# Substitutions in a minibinder against YdeE

The target was the predicted transcriptional regulator YdeE from Rhodoferax, a protein containing an AraC-type DNA-binding domain. The sequence used may cover only one of its domains.

Target sequence: MTTIFPPRLVQLAQPKQLAGIRTRTSNADEATPATGKIPALWGRFFSERVAQSVPGYTPQSALYGVYSGYASDAHGAYDLTAAVLSDTVPDGLVGSTVPAGEYLVFEGQGAMPATVVAVWGAVWQYFADAPAHPRTYAADFEEYSGDGRVAVYIGVQA

Starting binder: SEELDRVMRIIKRATREARERGLNVRMFALYARHLFIEAYYRNGELSVESVLEVARSILEGMDPDDPKYPIMARLVELLEEEAAQ

Structure prediction before any mutation:
Amino acid sequence: MTTIFPPRLVQLAQPKQLAGIRTRTSNADEATPATGKIPALWGRFFSERVAQSVPGYTPQSALYGVYSGYASDAHGAYDLTAAVLSDTVPDGLVGSTVPAGEYLVFEGQGAMPATVVAVWGAVWQYFADAPAHPRTYAADFEEYSGDGRVAVYIGVQA
Amino acid sequence: SEELDRVMRIIKRATREARERGLNVRMFALYARHLFIEAYYRNGELSVESVLEVARSILEGMDPDDPKYPIMARLVELLEEEAAQ
Repeated sequence: MTTIFPPRLVQLAQPKQLAGIRTRTSNADEATPATGKIPALWGRFFSERVAQSVPGYTPQSALYGVYSGYASDAHGAYDLTAAVLSDTVPDGLVGSTVPAGEYLVFEGQGAMPATVVAVWGAVWQYFADAPAHPRTYAADFEEYSGDGRVAVYIGVQA
Repeated sequence: SEELDRVMRIIKRATREARERGLNVRMFALYARHLFIEAYYRNGELSVESVLEVARSILEGMDPDDPKYPIMARLVELLEEEAAQ
């Protein structure tokens, strides 16, 4: 069973610092099998044990997908960084910073991957129709807790 | 890795077939992306077999009348064929 919670406005008081691996893509590229990059990024993340190489990582650590470097809005190019929280960036990895600020949080609880797909569906529906909180396109991120809980944080203007 | 390449080839083929059927490729691409995440959590590794286990779980929980059911069944079939090699 999948439960999707109403979105909540949340203020991040401090930036998040993360370390991981990154690719640059677009939703147009992701719709085309020959050019899609996101599945391969996550495949590398797991097969190369990227999370395990970051100091401080434990099996209880959340995993993050950070969307940043937007060329324009959701229709343009962006970076995706598969990462874990870290104040340091090991050799061979890249750093990502989620800025402090306001985020609209879309959360789900239930069996994966149906739950995270439903959460993204809720995000797309919310922003498709004159949303009360315009997006900043500074950074957005997925947070996977490993207990059937996933949250998508969308950066918004106050 | 060679296992990642095998899985990626199968995912890309299933995605192409989903487009040819007129399905919402954006939602299907999200399922494909999250197969890797779930395989890691369930099995501790990414392989044809670990991805197959997740794909079977998705299909088992899916309404047979869901428009995505035939392509998910096709994905499971492709993974089963690859695992048997």

All structures and binding outcomes here were computed, and none was tested by experiment.

## A29G and R33S

The binder was modified through A29G and R33S, and its predicted affinity for the target rose. In helix 2, R33 had lain against target I38 and W42, with a hydrogen bond to Y67 and a salt bridge to E142. S33 kept only W42. Position 29 went from grazing target E30 to grazing P39, while binder A32 gained contact with target P39 and binder H34 with target M112.

Smaller side chains may have let the helix settle closer, though neither substitution was tested alone. This design became the incumbent.

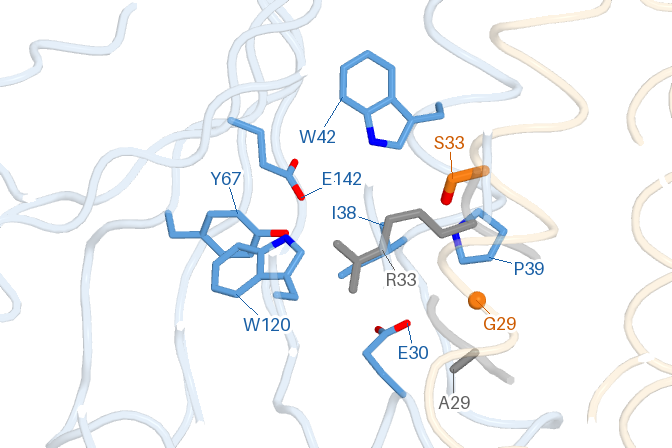
A29G and R33S near target I38, P39, W42, Y67 and E142, with old side chains in gray, new ones in orange and target residues in blue. Each close-up shows one of several predicted models, with close polar atoms joined by dashes; the description keeps to bonds found in a majority of the models.

## F36Y and I37L

As for F36Y with I37L, the binder ended up binding far worse in the prediction. In helix 2, F36 had rested on target P39, G43 and F46, and I37 on target W42 and F46. The variant could not be placed reliably, so its contacts were unknown. An added hydroxyl or altered branching may have spoiled a close nonpolar fit. Both substitutions were dropped.

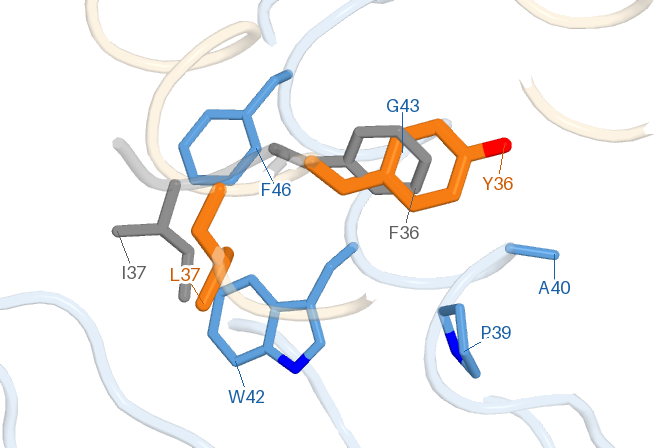
F36Y and I37L laid onto the earlier design's pose, beside target P39, W42, G43 and F46.

## E60D

In predicted binding, the E60D variant was essentially unchanged. Neither side chain at this helix 3 position touched the target consistently, so shortening it while keeping its charge presumably mattered little. The incumbent stayed.

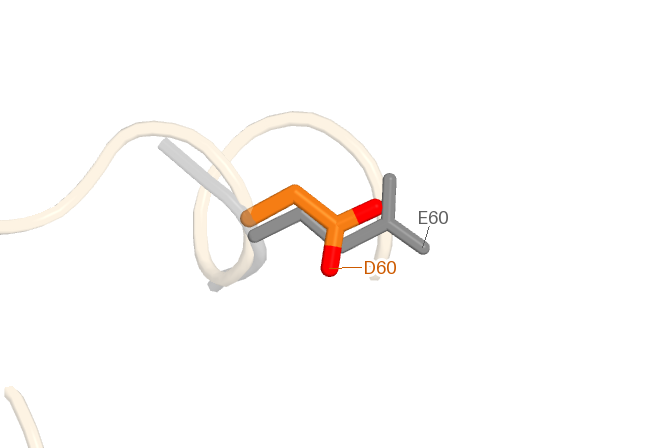
E60D, with no target residue close enough to be drawn.

## H34M

H34M was introduced, and the binder's computed affinity rose. In helix 2, H34 had sat among target M112, P113, V116 and Y144, forming a hydrogen bond with Y144. M34 kept those neighbours without the bond, and binder Y41 gained a hydrogen bond to the backbone of target Y144. A flexible, nonpolar methionine probably suited this largely hydrophobic patch better than a polar ring. The design became the incumbent.

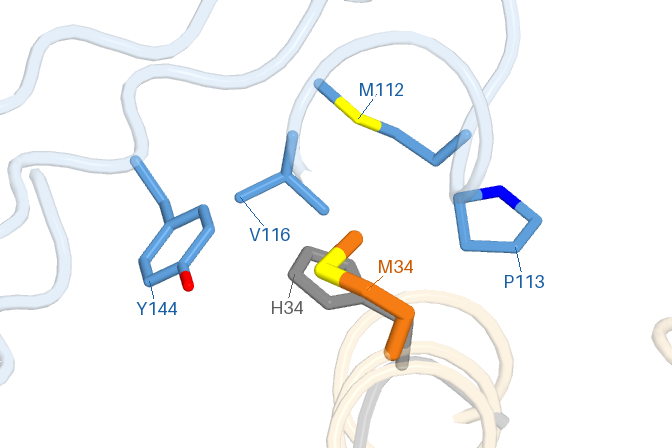
H34M among target M112, P113, V116 and Y144.

## L4H

With L4H, the binder ended up with far worse predicted binding. L4, in helix 1, had leaned on target G43 and R44, whereas H4 met A40 and G43. Losing R44 may have contributed in this background, but so modest a shift did not fully explain the size of the drop. L4 was retained.

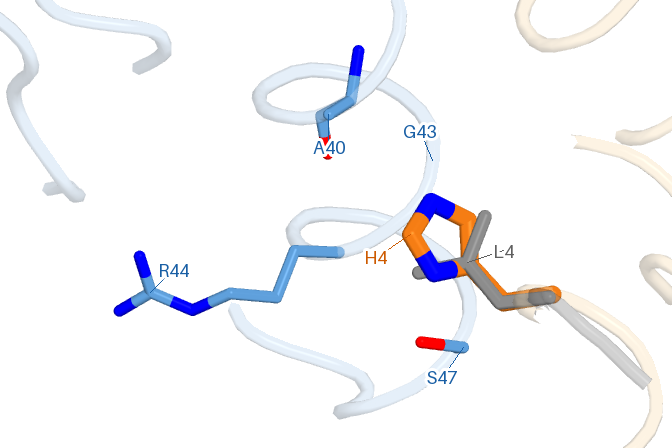
L4H beside target A40, G43, R44 and S47.

## A32G

The A32G variant was impaired in modelled binding. The methyl group of A32, in helix 2, had rested against target P39, which glycine only brushed. Binder R19 also lost contact with target P33. Removing the methyl probably left a small gap and may have loosened the helix. The incumbent kept A32.

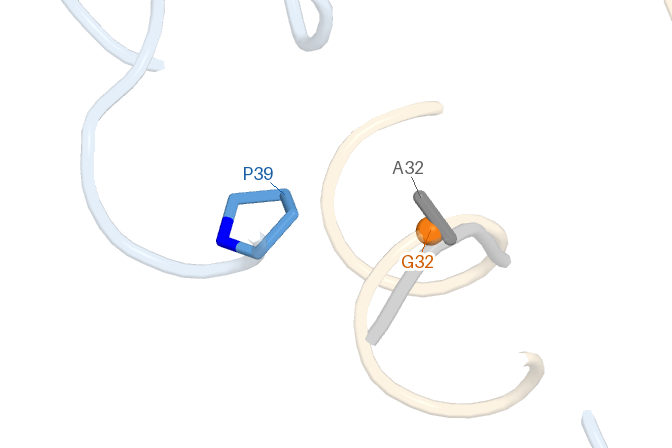
A32G next to target P39.

## Y31L

The binder was altered through Y31L, and its predicted affinity fell. Y31, in helix 2, had spanned target P113 and V117, while L31 reached only P113. Leucine was hydrophobic enough for this surface but apparently lacked the reach and broad face of the aromatic ring. The substitution was discarded.

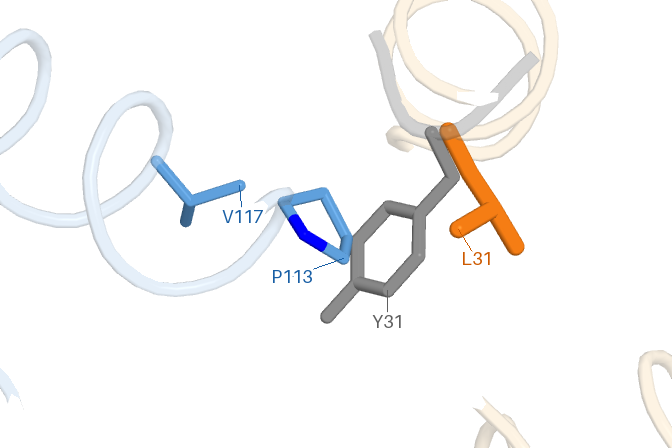
Y31L beside target P113 and V117.

## F36L and Y40F

As for F36L with Y40F, the binder was predicted to bind worse. In the incumbent, F36 covered target P39, W42, G43 and F46, but L36 held only P39. Further along helix 2, F40 still met target F46 but lacked the hydroxyl that had hydrogen-bonded to target Q52 and Y57. Binder R19 also lost target P33, and binder S33 lost target W42.

Either the reduced packing or the missing hydrogen bonds could have contributed, and this design could not separate them. Neither substitution was kept.

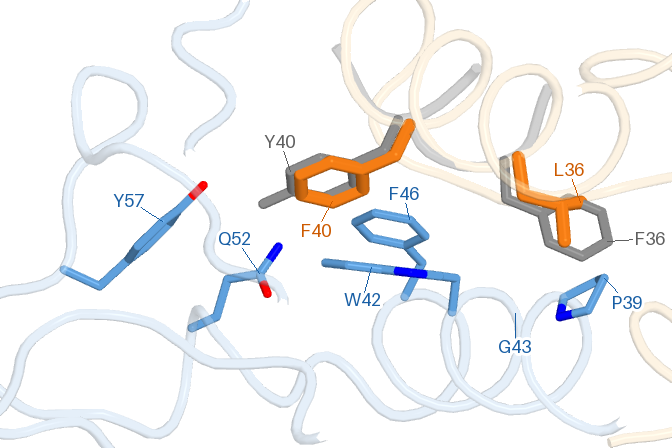
F36L and Y40F with target P39, W42, G43, F46, Q52 and Y57.

## F36Y and Y40I

Predicted binding was severely impaired in the variant carrying F36Y and Y40I, for which no dependable complex emerged. Isoleucine could not have supplied the hydrogen bonds from binder Y40 to target Q52 and Y57, and tyrosine added a polar group at the nonpolar site of binder F36. Both designs containing F36Y had now fared very badly, which cast suspicion on it, but each carried another substitution. The incumbent stood.

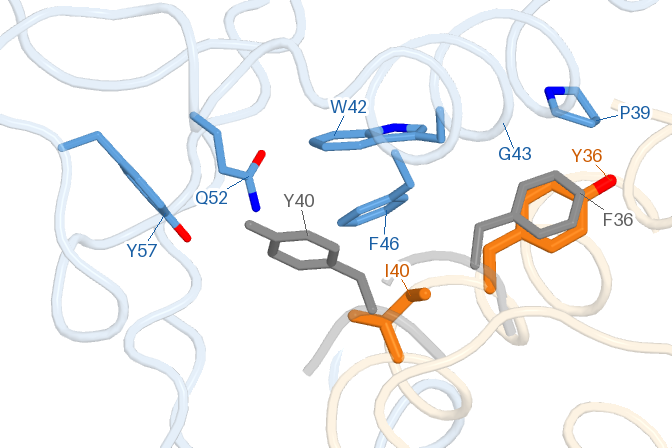
F36Y and Y40I with target P39, W42, G43, F46, Q52 and Y57.

## F36M

F36M was made alone, and the computed affinity fell. M36 preserved the contacts with target W42, G43 and F46 but lost P39. Target G43, having no side chain, leaves a flat stretch of helix exposed, and a phenyl ring probably covered it and its neighbours better than a narrow, flexible chain. F36 stayed.

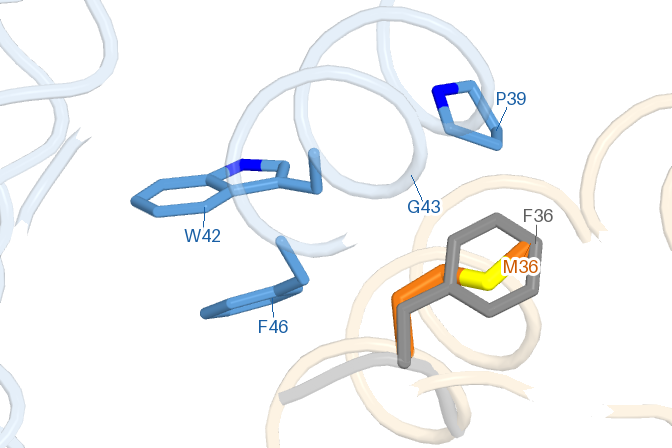
F36M against target P39, W42, G43 and F46.

## F36L

With F36L alone, the binder ended up binding far worse in the model. L36 touched only target F46, giving up P39, W42 and G43. Binder S33 lost target W42, while binder L4 picked up target S47. Leucine seemed too short to span the site.

This substitution was therefore enough to lower predicted binding without Y40F. The contacts did not explain why the pair had suffered less, and the cost of removing the Y40 hydroxyl remained unknown. The incumbent was kept.

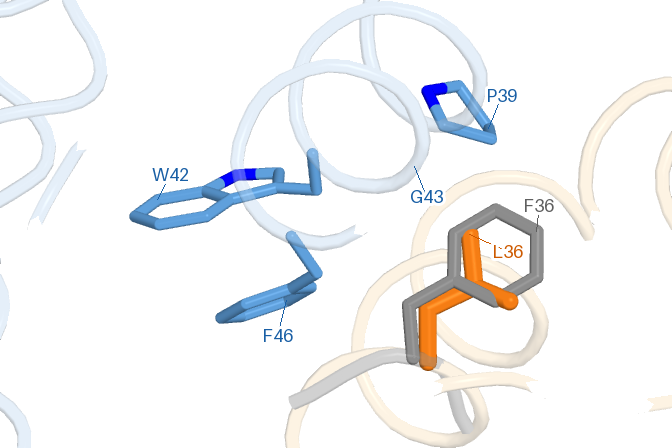
F36L against target P39, W42, G43 and F46.

## F36W

The F36W variant was heavily impaired in predicted binding. Its position on the target was too uncertain for contacts to be read. The larger indole may not have fitted where phenylalanine had lain along target P39, W42, G43 and F46. Together with the leucine and methionine results, this suggested a need for a particular shape as well as hydrophobicity. F36 was again retained.

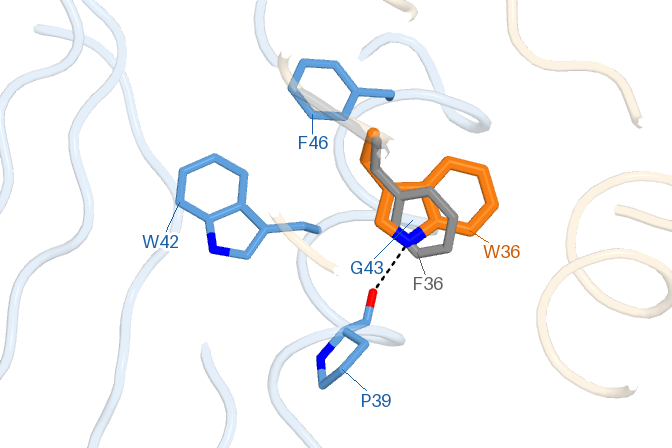
F36W with target P39, W42, G43 and F46.

## L46T

The binder was changed through L46T, and its predicted affinity rose. Binder L46, in the loop after helix 2, had touched target G43 and F46, and threonine kept only the phenylalanine. Binder R19 also lost target P33. These losses did not account for the gain, although a smaller, more polar residue may have suited the loop. The design became the incumbent.

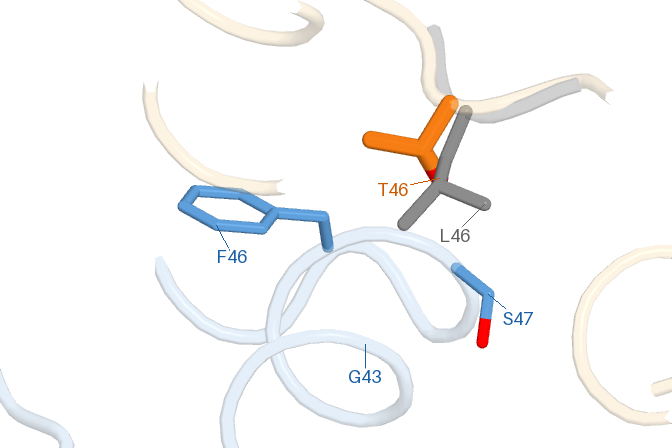
Binder L46T near target G43, F46 and S47.

## M34R

As for M34R, the binder ended up with far weaker predicted binding. R34 formed a salt bridge with target E142 and a hydrogen bond with Y144, and it still touched P113 and V116. However, it lost target M112, and binder Y41 lost target S145.

The new polar bonds probably failed to repay the cost of bringing a charge into a hydrophobic patch. Both histidine and arginine had bonded to target Y144 from this position, yet the model preferred methionine, which stayed.

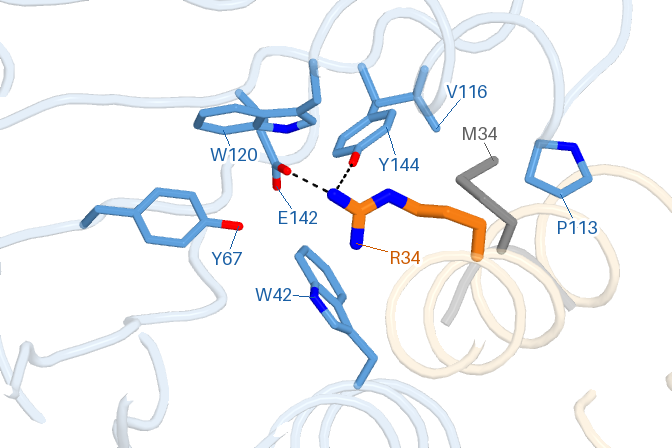
M34R among target W42, P113, V116, E142 and Y144.

## T15G

In modelled binding, the T15G variant was improved. T15, in helix 1, had pressed against target P33. Glycine made only a glancing contact, but binder V25 and F28 both came to rest on that proline. Removing the branched side chain may have let the target loop nestle against these hydrophobic residues, outweighing glycine's usual cost in a helix. This design became the incumbent.

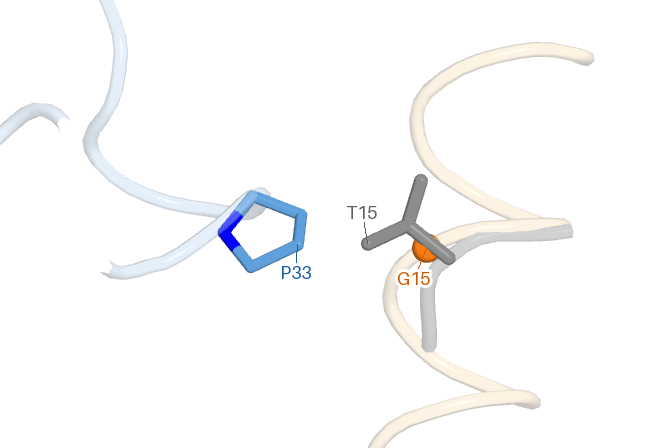
T15G beside target P33.

## L4H with G15 and T46 present

L4H was introduced again, and the predicted affinity held steady. This time H4 kept the contacts that leucine made with target G43 and R44, and added A40. The same substitution had been very costly before L46T and T15G were adopted. Retaining R44 may explain the difference, and the effect of histidine evidently depended on the rest of the binder. With no clear gain, the incumbent kept L4.

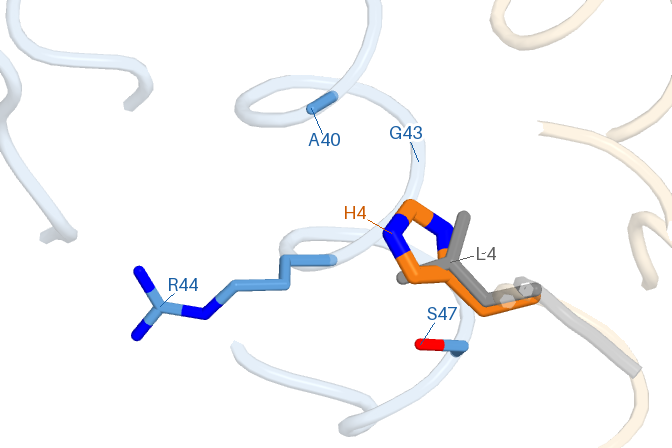
L4H near target A40, G43, R44 and S47.

## M27K

With M27K, the binder was predicted to bind about as well as before. M27, in the loop before helix 2, had lain on target V117 and W124, which lysine only skimmed. Binder Y41 also lost a hydrogen bond to the backbone of target G146. These contacts apparently contributed little, and the lysine's charge may have stayed in solvent. The incumbent was unchanged.

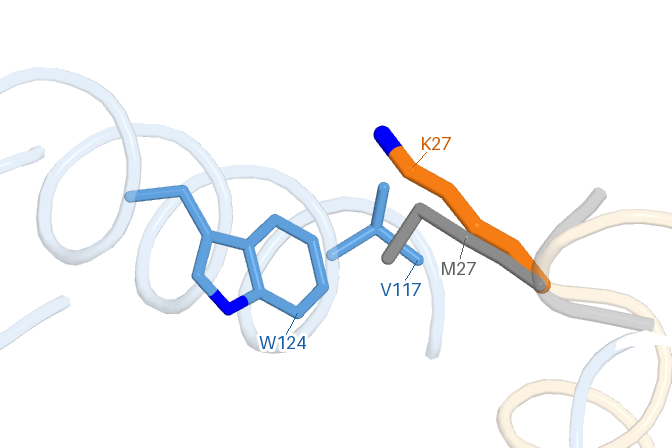
M27K near target V117 and W124.

## A32P

The A32P variant was greatly impaired in computed binding. P32 still contacted target P39, but binder V25 lost target P33, L30 lost target V116, and Y41 lost target S145. Proline lacks the backbone NH used in helical hydrogen bonds, so these scattered losses may have reflected a distortion of helix 2. The substitution was rejected.

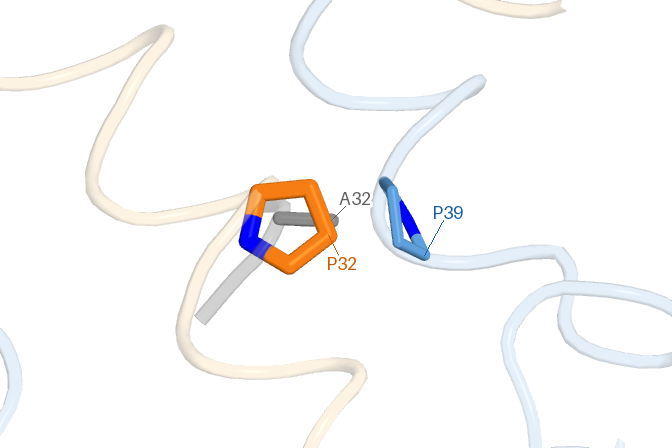
A32P next to target P39.

## The resulting binder

The best design was the incumbent established by T15G, which also carried A29G, R33S, H34M and L46T. Its interface was modelled with confidence, and its predicted binding was far better than that of the starting binder.

Final sequence: SEELDRVMRIIKRAGREARERGLNVRMFGLYASMLFIEAYYRNGETSVESVLEVARSILEGMDPDDPKYPIMARLVELLEEEAAQ

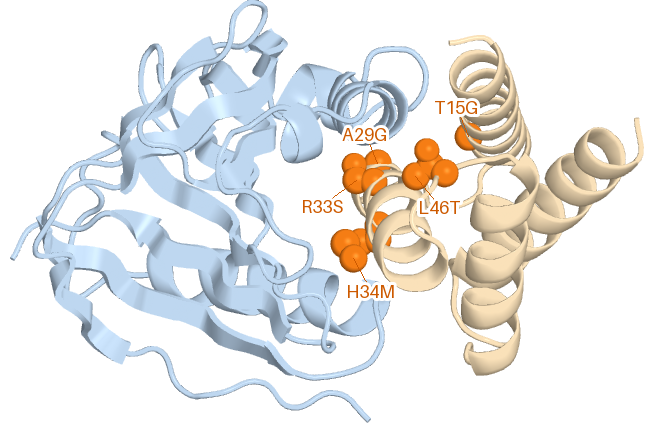
The final complex, with the target in pale blue, the binder in pale orange and side chains that differ from the start as orange spheres.

## What the predictions favored

Helix 2 of the binder carried most of the interface. The predictions favored phenylalanine at 36 across target P39, W42, G43 and F46, and an uncharged, flexible methionine at 34 against target M112, P113, V116 and Y144. They also preferred tyrosine's reach at 31 and a small, helix-friendly alanine at 32. Binder I37, Y40 and Y41 added packing, and those tyrosines formed hydrogen bonds, but none of these residues was tested alone.

Smaller side chains were favored at binder positions 15 and 46, and at 29 and 33 as a pair. Positions 27 and 60 tolerated the substitutions tried, while leucine was the safer choice at 4.

The predictions argued against replacing F36, shortening Y31 to leucine, placing glycine or proline at 32, and putting arginine at 34. Overall, they favored a close fit to the target's nonpolar surface over extra polar bonds from long, charged side chains.